The target is a bacterial NADPH-dependent FMN reductase, an enzyme that reduces flavin mononucleotide at the expense of NADPH.

Target sequence: MKRVLAFGASSSKASINRTFAIYAANAMEDVEVEIIDLNDFEMPIFSVDRETENGIHPLAHRFKEHIKAADGILISFAEHNAAYSAAYKNIYDWASRIEKSFFYDKPLCLLATSPGARGGSRVLDIAFNAYSFANKNVVTRFSLPSFYENFKEGEGIVNFELKVGFFVELEKFKAAL

The site lies mainly on the target's C-terminal helix, with a neighbouring strand and loop at its margins. The design placed against it is a helical minibinder of 67 residues.

Starting sequence: SIGDDFADAGGEEPTVDDMVIILRMADRIDEMPGFSPAERERLRRFVEEVLRQASPEDVREAYRRKR

This is the structural model for those sequences.
């Protein structure tokens, strides 16, 4: 059975991107899902000086172990100031020091959502452009605008056109596992 | 506002790869969780429209690959 690592790229306890990542992961049939919480990977802000003095932080290694163990990676990005959350960026900066390949050319399902009409599209475009350039395998993307209007607990995505678009992208990802 | 529905969905003709996925979804729609009966019927109509707008060559290739 294929394994998917899924998480919201945010440290908020009430993260809508955590909610969306869990929904997306559980919408796939016949996969084993592992959900992680970025709060378990809290590290000092990355600095070359910190790496030089103390080596690569142990939690960065543990984060990469989750990626290495998965057959595919599913991430829903919180957008903070048109970019990644500080929590995600810091984990990425530390973990990128371990080895050249971050995702090991595994399939990536990139998601984002926000309360506004942009649906986190700016952070999603940053991630998609960076990871599609570096990753030889399938990289999908989907933005869910207006989360509180288009997503309902117990039902998931309630707008038909958004739901179809989401499942088209999710099926592309699943097919590449 | 109305045009945004399709512009956000790409705003362009679906690829053969997209059509294969949509056709497979329609074949399994009664088994897929998270779709109401009304949404399942709407997906079937959406599939018909996609096939109507696509080239005959692309439709034949999509059906061949769907199997």
């Amino acid at each position: 059975m294929k394994r998917v690592l899924a998480f919201g790229a945010s440290s908020s306890k009430a993260s809508i991107n955590r909610t969306f990542a869990i929904y997306a992961a559980n919408a796939m049939e016949d996969v084993e899902v592992e959900i992680i919480d970025l709060n378990d990977f809290e590290m000092p802000i990355f600095s070359v000086d910190r790496e030089t003095e103390n080596g690569i932080h142990p939690l960065a290694h543990r984060f990469k172990e989750h990626i290495k163990a998965a057959d595919g990676i599913l991430i829903s990005f919180a957008e903070h100031n048109a970019a990644y959350s500080a929590a995600y960026k810091n984990i990425y900066d530390w973990a990128s020091r371990i080895e050249k390949s971050f995702f090991y050319d595994k399939p990536l399902c990139l998601l984002a959502t926000s309360p506004g009409a942009r649906g986190g599209s700016r952070v999603l475009d940053i991630a998609f452009n960076a990871y599609s350039f570096a990753n030889k395998n399938v990289v999908t993307r989907f933005s869910l605008p207006s989360f509180y209007e288009n997503f309902k607990e117990g039902e998931g995505i309630v707008n038909f056109e958004l739901k179809v678009g989401f499942f088209v992208e999710l099926e592309k990802f699943k097919a590449a596992l | 506002s109305i045009g945004d529905d399709f512009a956000d969905a790409g705003g362009e003709e679906p690829t053969v790869d997209d059509m294969v996925i949509i056709l497979r979804m329609a074949d399994r729609i009664d088994e897929m969780p998270g779709f109401s009966p009304a949404e399942r019927e709407r997906l079937r109509r959406f599939v018909e429209e996609v096939l109507r707008q696509a080239s005959p060559e692309d439709v034949r290739e999509a059906y061949r690959r769907k199997r």

The target helix presents the nonpolar Phe160, Val164, Phe167 and Val168 among the charged Glu161, Lys163, Glu169, Glu171 and Lys172. All structures and binding outcomes described here are computational predictions, and none comes from an assay. Every mutation is in the binder, and each mutant is built from and compared with the incumbent, the best design up to that point.

The mutation p.Asp5Val replaces an aspartate in the binder's first helix that has no stable contact with the target. Predicted affinity increases greatly, and the mutant becomes the incumbent. Val5 lies against target Glu161 and Val164, while binder Asp4 and Phe35 gain contacts with target Glu161 and Val164, respectively. A small nonpolar side chain probably suits this spot because it covers Val164 and removes a negative charge from the vicinity of Glu161.

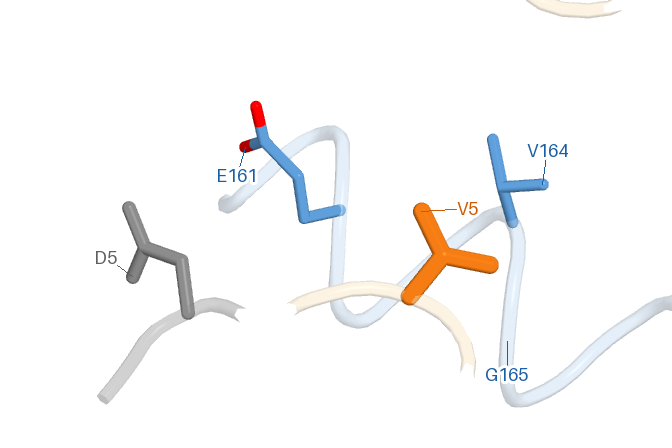
The p.Asp5Val site, with the earlier binder superposed on the new pose, shows the old side chain in gray, the new one in orange and target Glu161, Val164 and Gly165 in blue. Dashes in these pictures mark polar contacts in a single prediction; a bond that most other predictions lack is treated as absent in the text.

In the second helix, p.Ile21Asn alters a residue that rests against target Val168, Glu171 and Lys172. The predicted effect is strongly negative. Asn21 retains only the contact with Lys172, and although binder Ile22 now reaches Val168, binder Arg28 comes near the similarly charged target Lys174. The polar amide is presumably a poor cover for Val168.

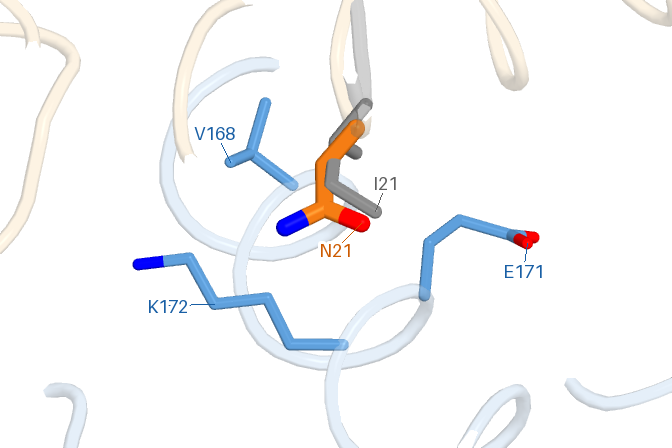
The mutation p.Ile21Asn is shown beside target Val168, Glu171 and Lys172.

With p.Phe6Gly, the first helix gives up an aromatic ring that touches target Val168. Predicted affinity decreases sharply. Gly6 makes no persistent contact, and binder Ile2 meets Val168 instead, while binder Asp4 loses target Glu161 and Val5 loses both Glu161 and Val164. These wider changes suggest that the phenylalanine helps to position the whole helix, which a flexible glycine is unlikely to do.

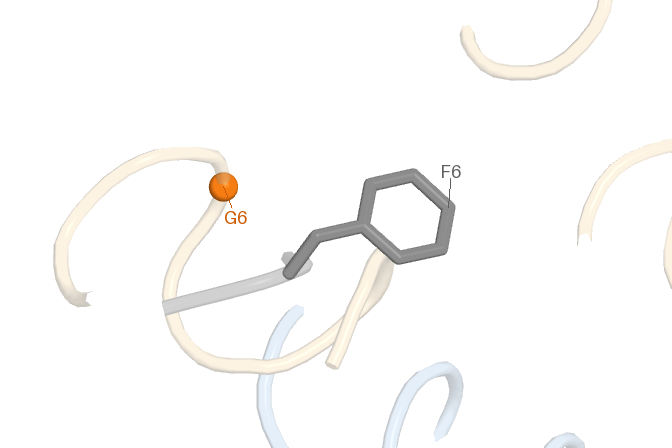
The p.Phe6Gly site is shown with the earlier binder superposed on the new pose and no target residue near enough to be drawn.

The mutation p.Leu43Arg falls in the third helix, where the leucine contacts target Phe160 and Val164. Its predicted effect is large and negative. The binder can no longer be placed reliably on the target, so no new contacts can be assigned. A likely cause is the cost of burying a charged guanidinium group against nonpolar side chains.

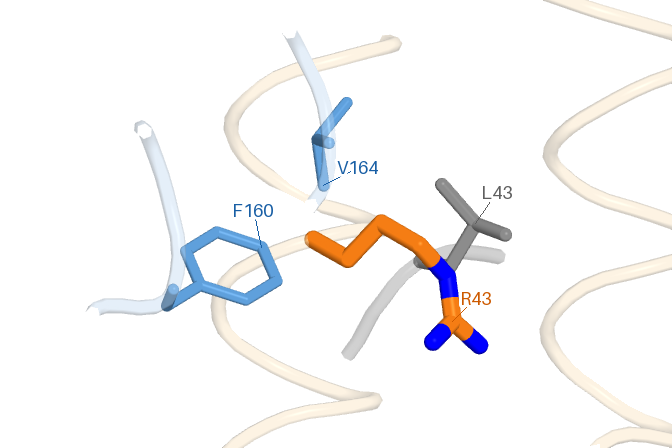
The mutation p.Leu43Arg is shown with target Phe160 and Val164.

Binder Met25, in the second helix, spans target Phe167 and Val168, and p.Met25Leu exchanges it for a branched residue of similar size. Predicted affinity decreases. Leu25 keeps Phe167 but not Val168, and binder Phe35 parts from target Val164. The reach and flexibility of methionine appear to matter in addition to its hydrophobicity.

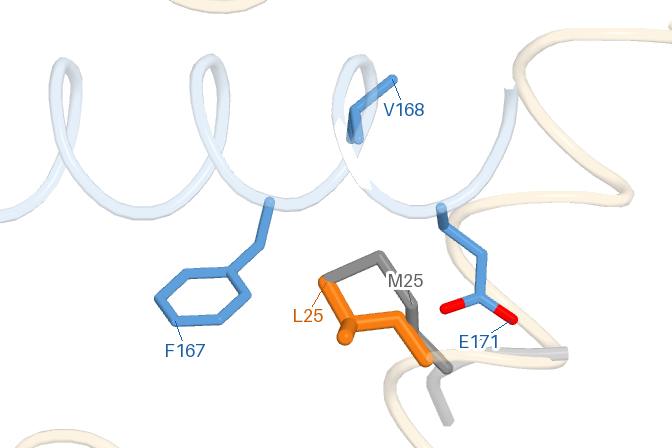
Target Phe167, Val168 and Glu171 are drawn around p.Met25Leu.

The double mutant p.Asp8Ala/p.Ile21Thr changes a loop aspartate that hydrogen-bonds to the backbone of target Ser143, together with the isoleucine that lies on target Val168, Glu171 and Lys172. The predicted effect is positive, and both mutations join Val5 in the new incumbent. Ala8 sits against target Phe142 and forms a backbone-to-backbone hydrogen bond with Ser143. Binder Ala9 gains a backbone hydrogen bond to target Arg141 and a contact with target Glu169. Thr21, β-branched like isoleucine, loses Glu171 but keeps Lys172 and, unlike asparagine, Val168. Closer pairing of the loop with the target strand is a plausible source of the gain, but neither mutation is examined alone, so their contributions cannot be separated.

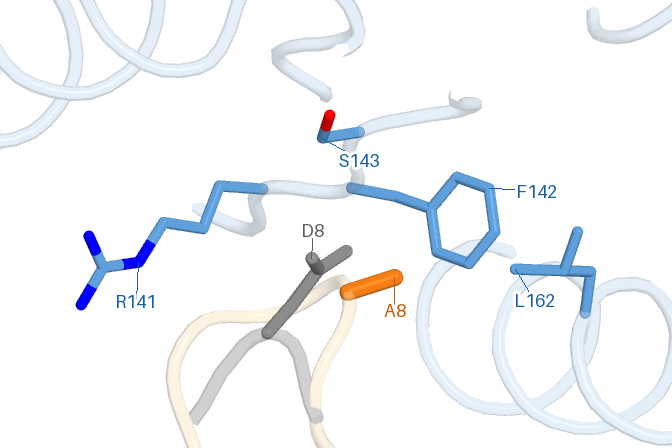
The p.Asp8Ala mutation is shown with target Arg141, Phe142, Ser143 and Leu162.

In p.Gly34Trp/p.Arg42Ile, one mutation replaces a loop glycine whose backbone hydrogen-bonds to target Lys163. The other replaces a third-helix arginine that leans on target Phe160 and forms a salt bridge with target Glu161. Predicted affinity decreases greatly. Trp34 keeps the hydrogen bond and adds contacts with the target's Ala27, Glu29 and Phe167, while Ile42 keeps Phe160 without the salt bridge. Binder Ile22 and Phe35 also gain nonpolar contacts, but Ala8 and Ala9 lose their hydrogen bonds to the target strand, and Thr21 leaves target Lys172. The added packing seems not to repay the lost polar interactions, although neither mutation can be singled out.

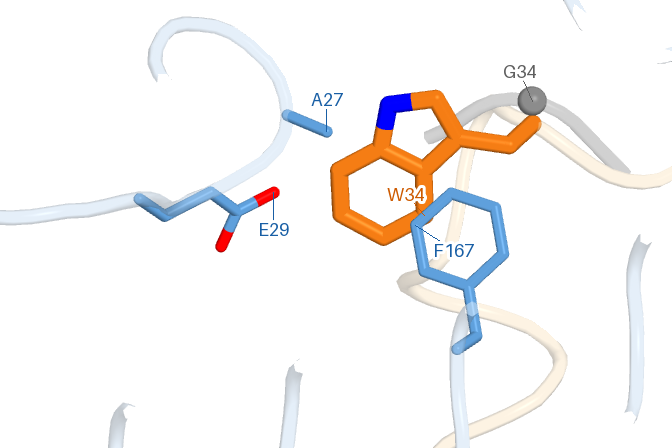
The p.Gly34Trp mutation is shown with the target's Ala27, Glu29 and Phe167.

At the adjacent loop position, p.Phe35Leu replaces a ring that lies against target Lys163 and Phe167. Here the predicted effect is negative. Leu35 touches only Lys163, although binder Ile22 gains target Val168. The smaller aliphatic side chain probably cannot reproduce the aromatic contact with Phe167.

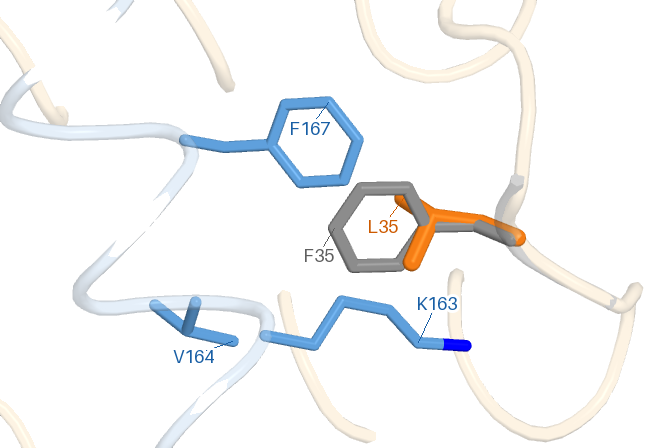
Target Lys163, Val164 and Phe167 are drawn beside p.Phe35Leu.

The mutation p.Phe6Tyr adds a hydroxyl to a ring that, in the incumbent, only grazes target Val168. Predicted affinity decreases. Tyr6 has no lasting contact with the target, and so small a change at the interface does not readily explain the result. Taken with the glycine mutant, it may reflect a role for phenylalanine in seating the first helix.

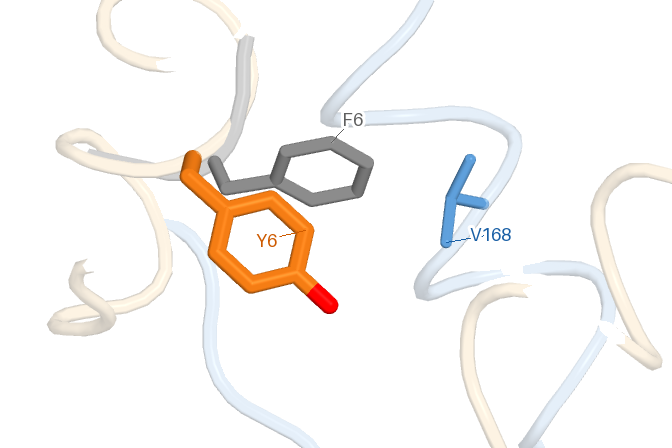
The mutation p.Phe6Tyr is shown with target Val168.

With p.Phe35Asp, a carboxylate takes the place of the loop ring that contacts target Lys163 and Phe167. The predicted effect is strongly negative, and no dependable binding arrangement emerges. Any attraction to Lys163 is probably outweighed by the loss of nonpolar surface and the cost of desolvating a charge beside Phe167.

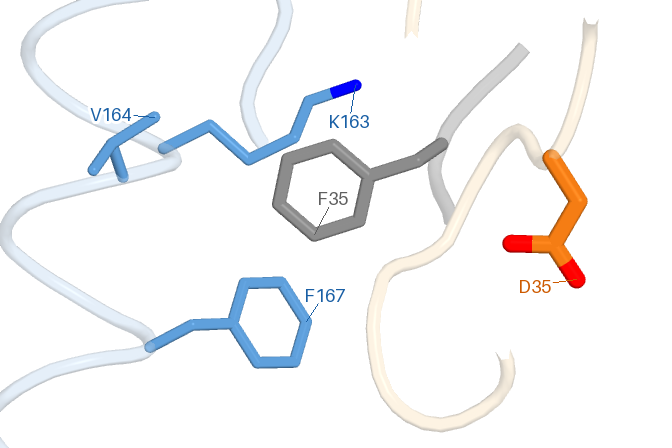
The p.Phe35Asp mutant is superposed on the earlier design's pose, with target Lys163, Val164 and Phe167.

The mutation p.Leu43Phe puts an aromatic ring where leucine meets target Phe160 and Val164. Predicted affinity increases, and this mutant is carried forward as the incumbent. Phe43 has the same partners as the leucine, so the identity of the contacts does not account for the gain. The larger ring may fill the space over this nonpolar patch more completely.

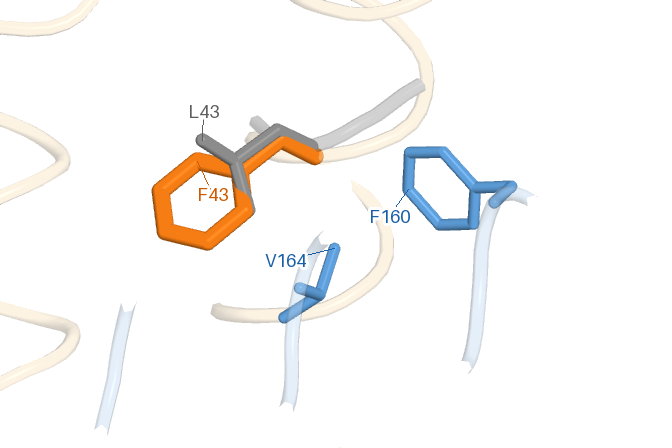
Target Phe160 and Val164 are drawn beside p.Leu43Phe.

Also in the third helix, p.Glu39Val replaces a glutamate that touches target Phe160 and forms a salt bridge with target Lys163. Predicted affinity is essentially unchanged, and the incumbent is retained. Val39 keeps Phe160 but gives up the ion pair. Elsewhere, the backbone of binder Ser1 hydrogen-bonds to target Glu161, binder Pro33 meets target Ala27, and binder Glu31 approaches the like charge of target Glu29. Either the salt bridge contributes little or these changes offset its loss.

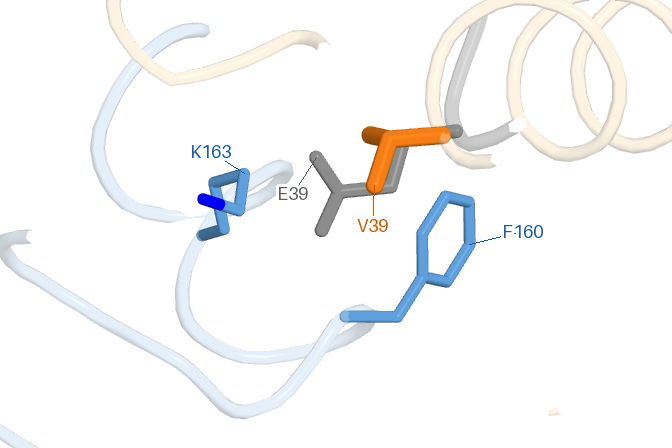
The mutation p.Glu39Val is shown with target Phe160 and Lys163.

Further along that helix, p.Phe46His changes a residue in contact with target Val164. A large decrease in predicted affinity follows. His46 only brushes the valine, which suggests that the smaller, more polar imidazole covers this hydrophobic surface poorly.

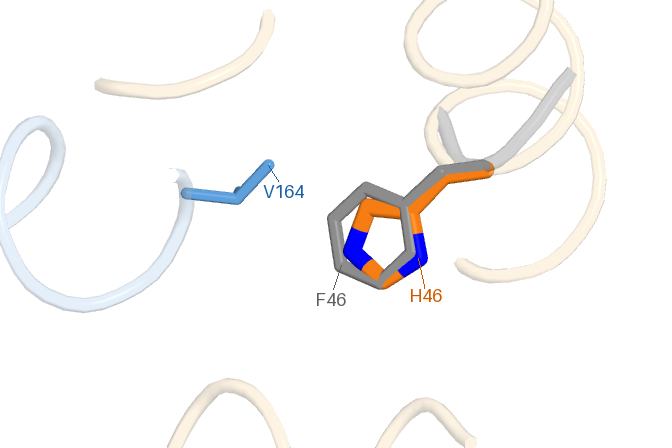
Target Val164 is drawn beside p.Phe46His.

The mutation p.Asp18Trp replaces a second-helix aspartate that forms a salt bridge with target Lys172 while lying near the like charge of target Glu169. The predicted effect is strongly negative. Trp18 reaches target Val168, but the salt bridge disappears, as do the contacts of binder Ala8 and Ala9 with the target strand. Binder Ser1 and Glu39 gain contacts with target Glu161 and Lys163, respectively, and binder Asp4 brings its charge close to Glu161. The bulky indole probably both costs a useful ion pair and displaces the loop from the strand.

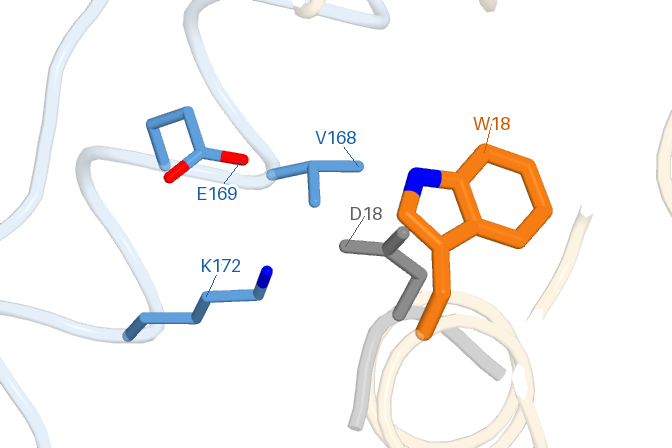
The mutation p.Asp18Trp is shown with target Val168, Glu169 and Lys172.

In p.Phe43Asp, a short acidic side chain replaces the ring lying on target Phe160 and Val164. Predicted affinity decreases steeply, and the position of the binder becomes uncertain. Since arginine behaves similarly here, the likely explanation is that this patch disfavors a buried charge of either sign.

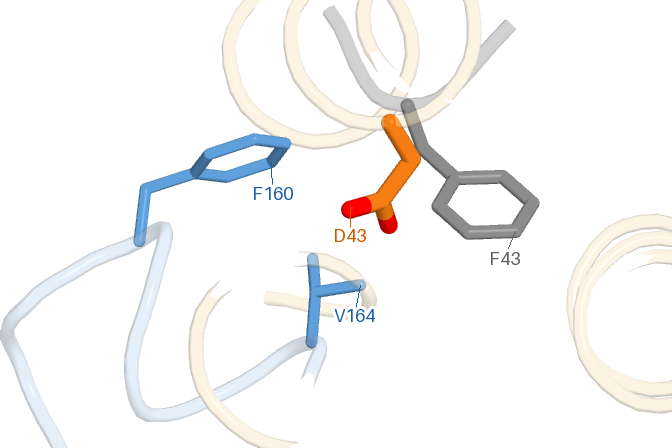
The p.Phe43Asp mutant is superposed on the earlier design's pose, with target Phe160 and Val164.

The mutation p.Phe35Lys introduces a long basic side chain where the loop phenylalanine meets target Lys163 and Phe167. Its predicted effect is large and negative. Lys35 finds no stable partner, binder Met32 leaves Phe167, binder Gly34 loses its hydrogen bond to Lys163, and binder Glu39 leaves target Phe160. Removal of the ring appears to loosen the surrounding loop, perhaps aided by repulsion from Lys163.

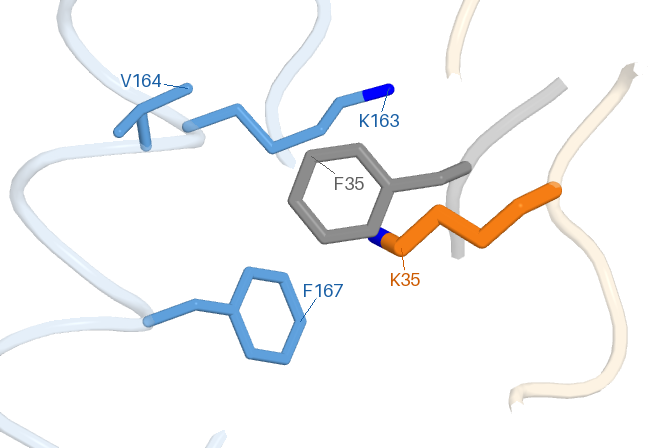
Target Lys163, Val164 and Phe167 are drawn around p.Phe35Lys.

With p.Phe35Gln, the same ring on target Lys163 and Phe167 gives way to a neutral amide. Predicted affinity again decreases greatly. Gln35 holds no consistent contact, and binder Met32 and Glu39 separate from target Phe167 and Phe160, although binder Ser1 gains a backbone hydrogen bond to target Glu161. Charge alone therefore seems insufficient to explain the results at this position. They are better read as a need for nonpolar bulk, which leucine partly meets and the polar residues do not.

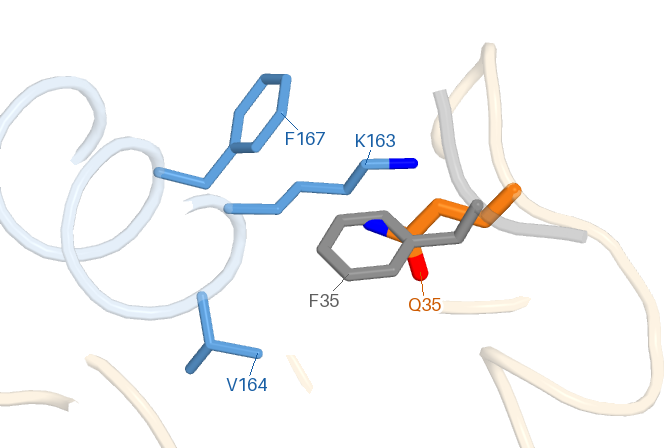
The mutation p.Phe35Gln is shown with target Lys163, Val164 and Phe167.

The mutation p.Gly10Tyr adds a large side chain to a loop glycine in marginal contact with target Arg141. The predicted effect is negative. Tyr10 lies against target Leu124 and Arg141 and hydrogen-bonds to the backbone of target Ser121, but binder Ala9 loses its backbone hydrogen bond to Arg141. Glycine may allow a loop conformation that is worth more than the added contacts.

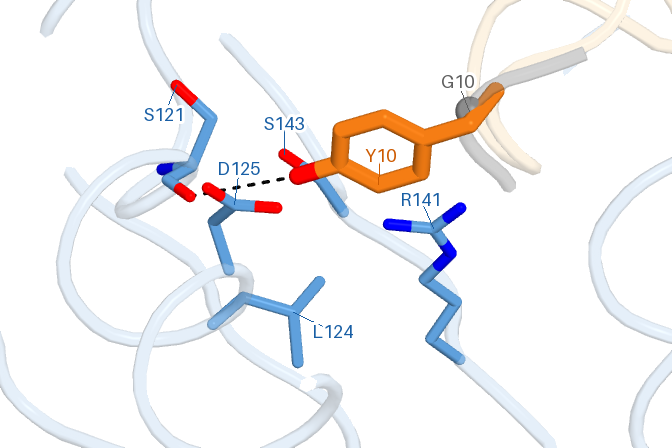
Target Ser121, Leu124, Asp125, Arg141 and Ser143 are drawn around p.Gly10Tyr.

The best design of the series is p.Asp5Val/p.Asp8Ala/p.Ile21Thr/p.Leu43Phe. Its predicted affinity is far above that of the starting design, and its interface is modelled with confidence.

Final sequence: SIGDVFAAAGGEEPTVDDMVTILRMADRIDEMPGFSPAERERFRRFVEEVLRQASPEDVREAYRRKR

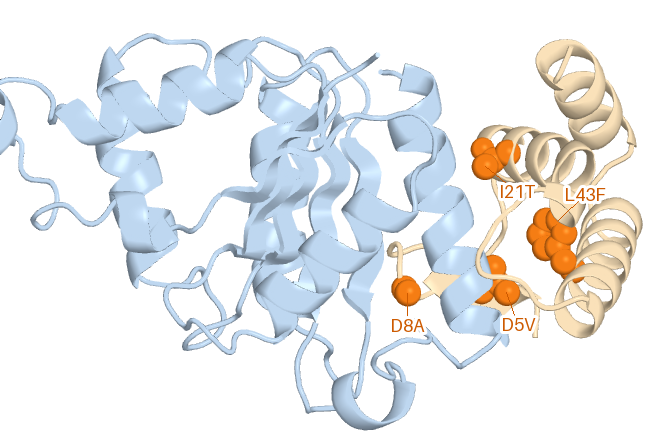
The whole final complex is shown with the target in pale blue, the binder in pale orange and the side chains that differ from the start as orange spheres.

The predictions favor a binder that covers the nonpolar face of the target helix with well-fitted hydrophobic side chains. This means valine at binder position 5 and phenylalanine at 46 against target Val164, phenylalanine at 43 over target Phe160 and Val164, phenylalanine at 35 against target Lys163 and Phe167, and methionine at 25 across target Phe167 and Val168. Position 21 appears to need a side chain that stays on target Val168, as isoleucine and threonine do. Phenylalanine is also preferred at 6, despite little direct contact.

Around this core, the favored design pairs binder Asp18 with target Lys172, binder Arg28 with the target's Glu29 and Glu171, and binder Arg42 with target Glu161, although the separate worth of each salt bridge is not established. That of binder Glu39 can be exchanged for a valine contact with little predicted effect. Small residues at binder positions 8 to 10 appear to let the loop backbone pair with target Arg141 and Ser143. The predictions disfavor charged or polar replacements for the rings at 35, 43 and 46, and bulky additions that gain side-chain contacts at the expense of the backbone hydrogen bonds to the target strand.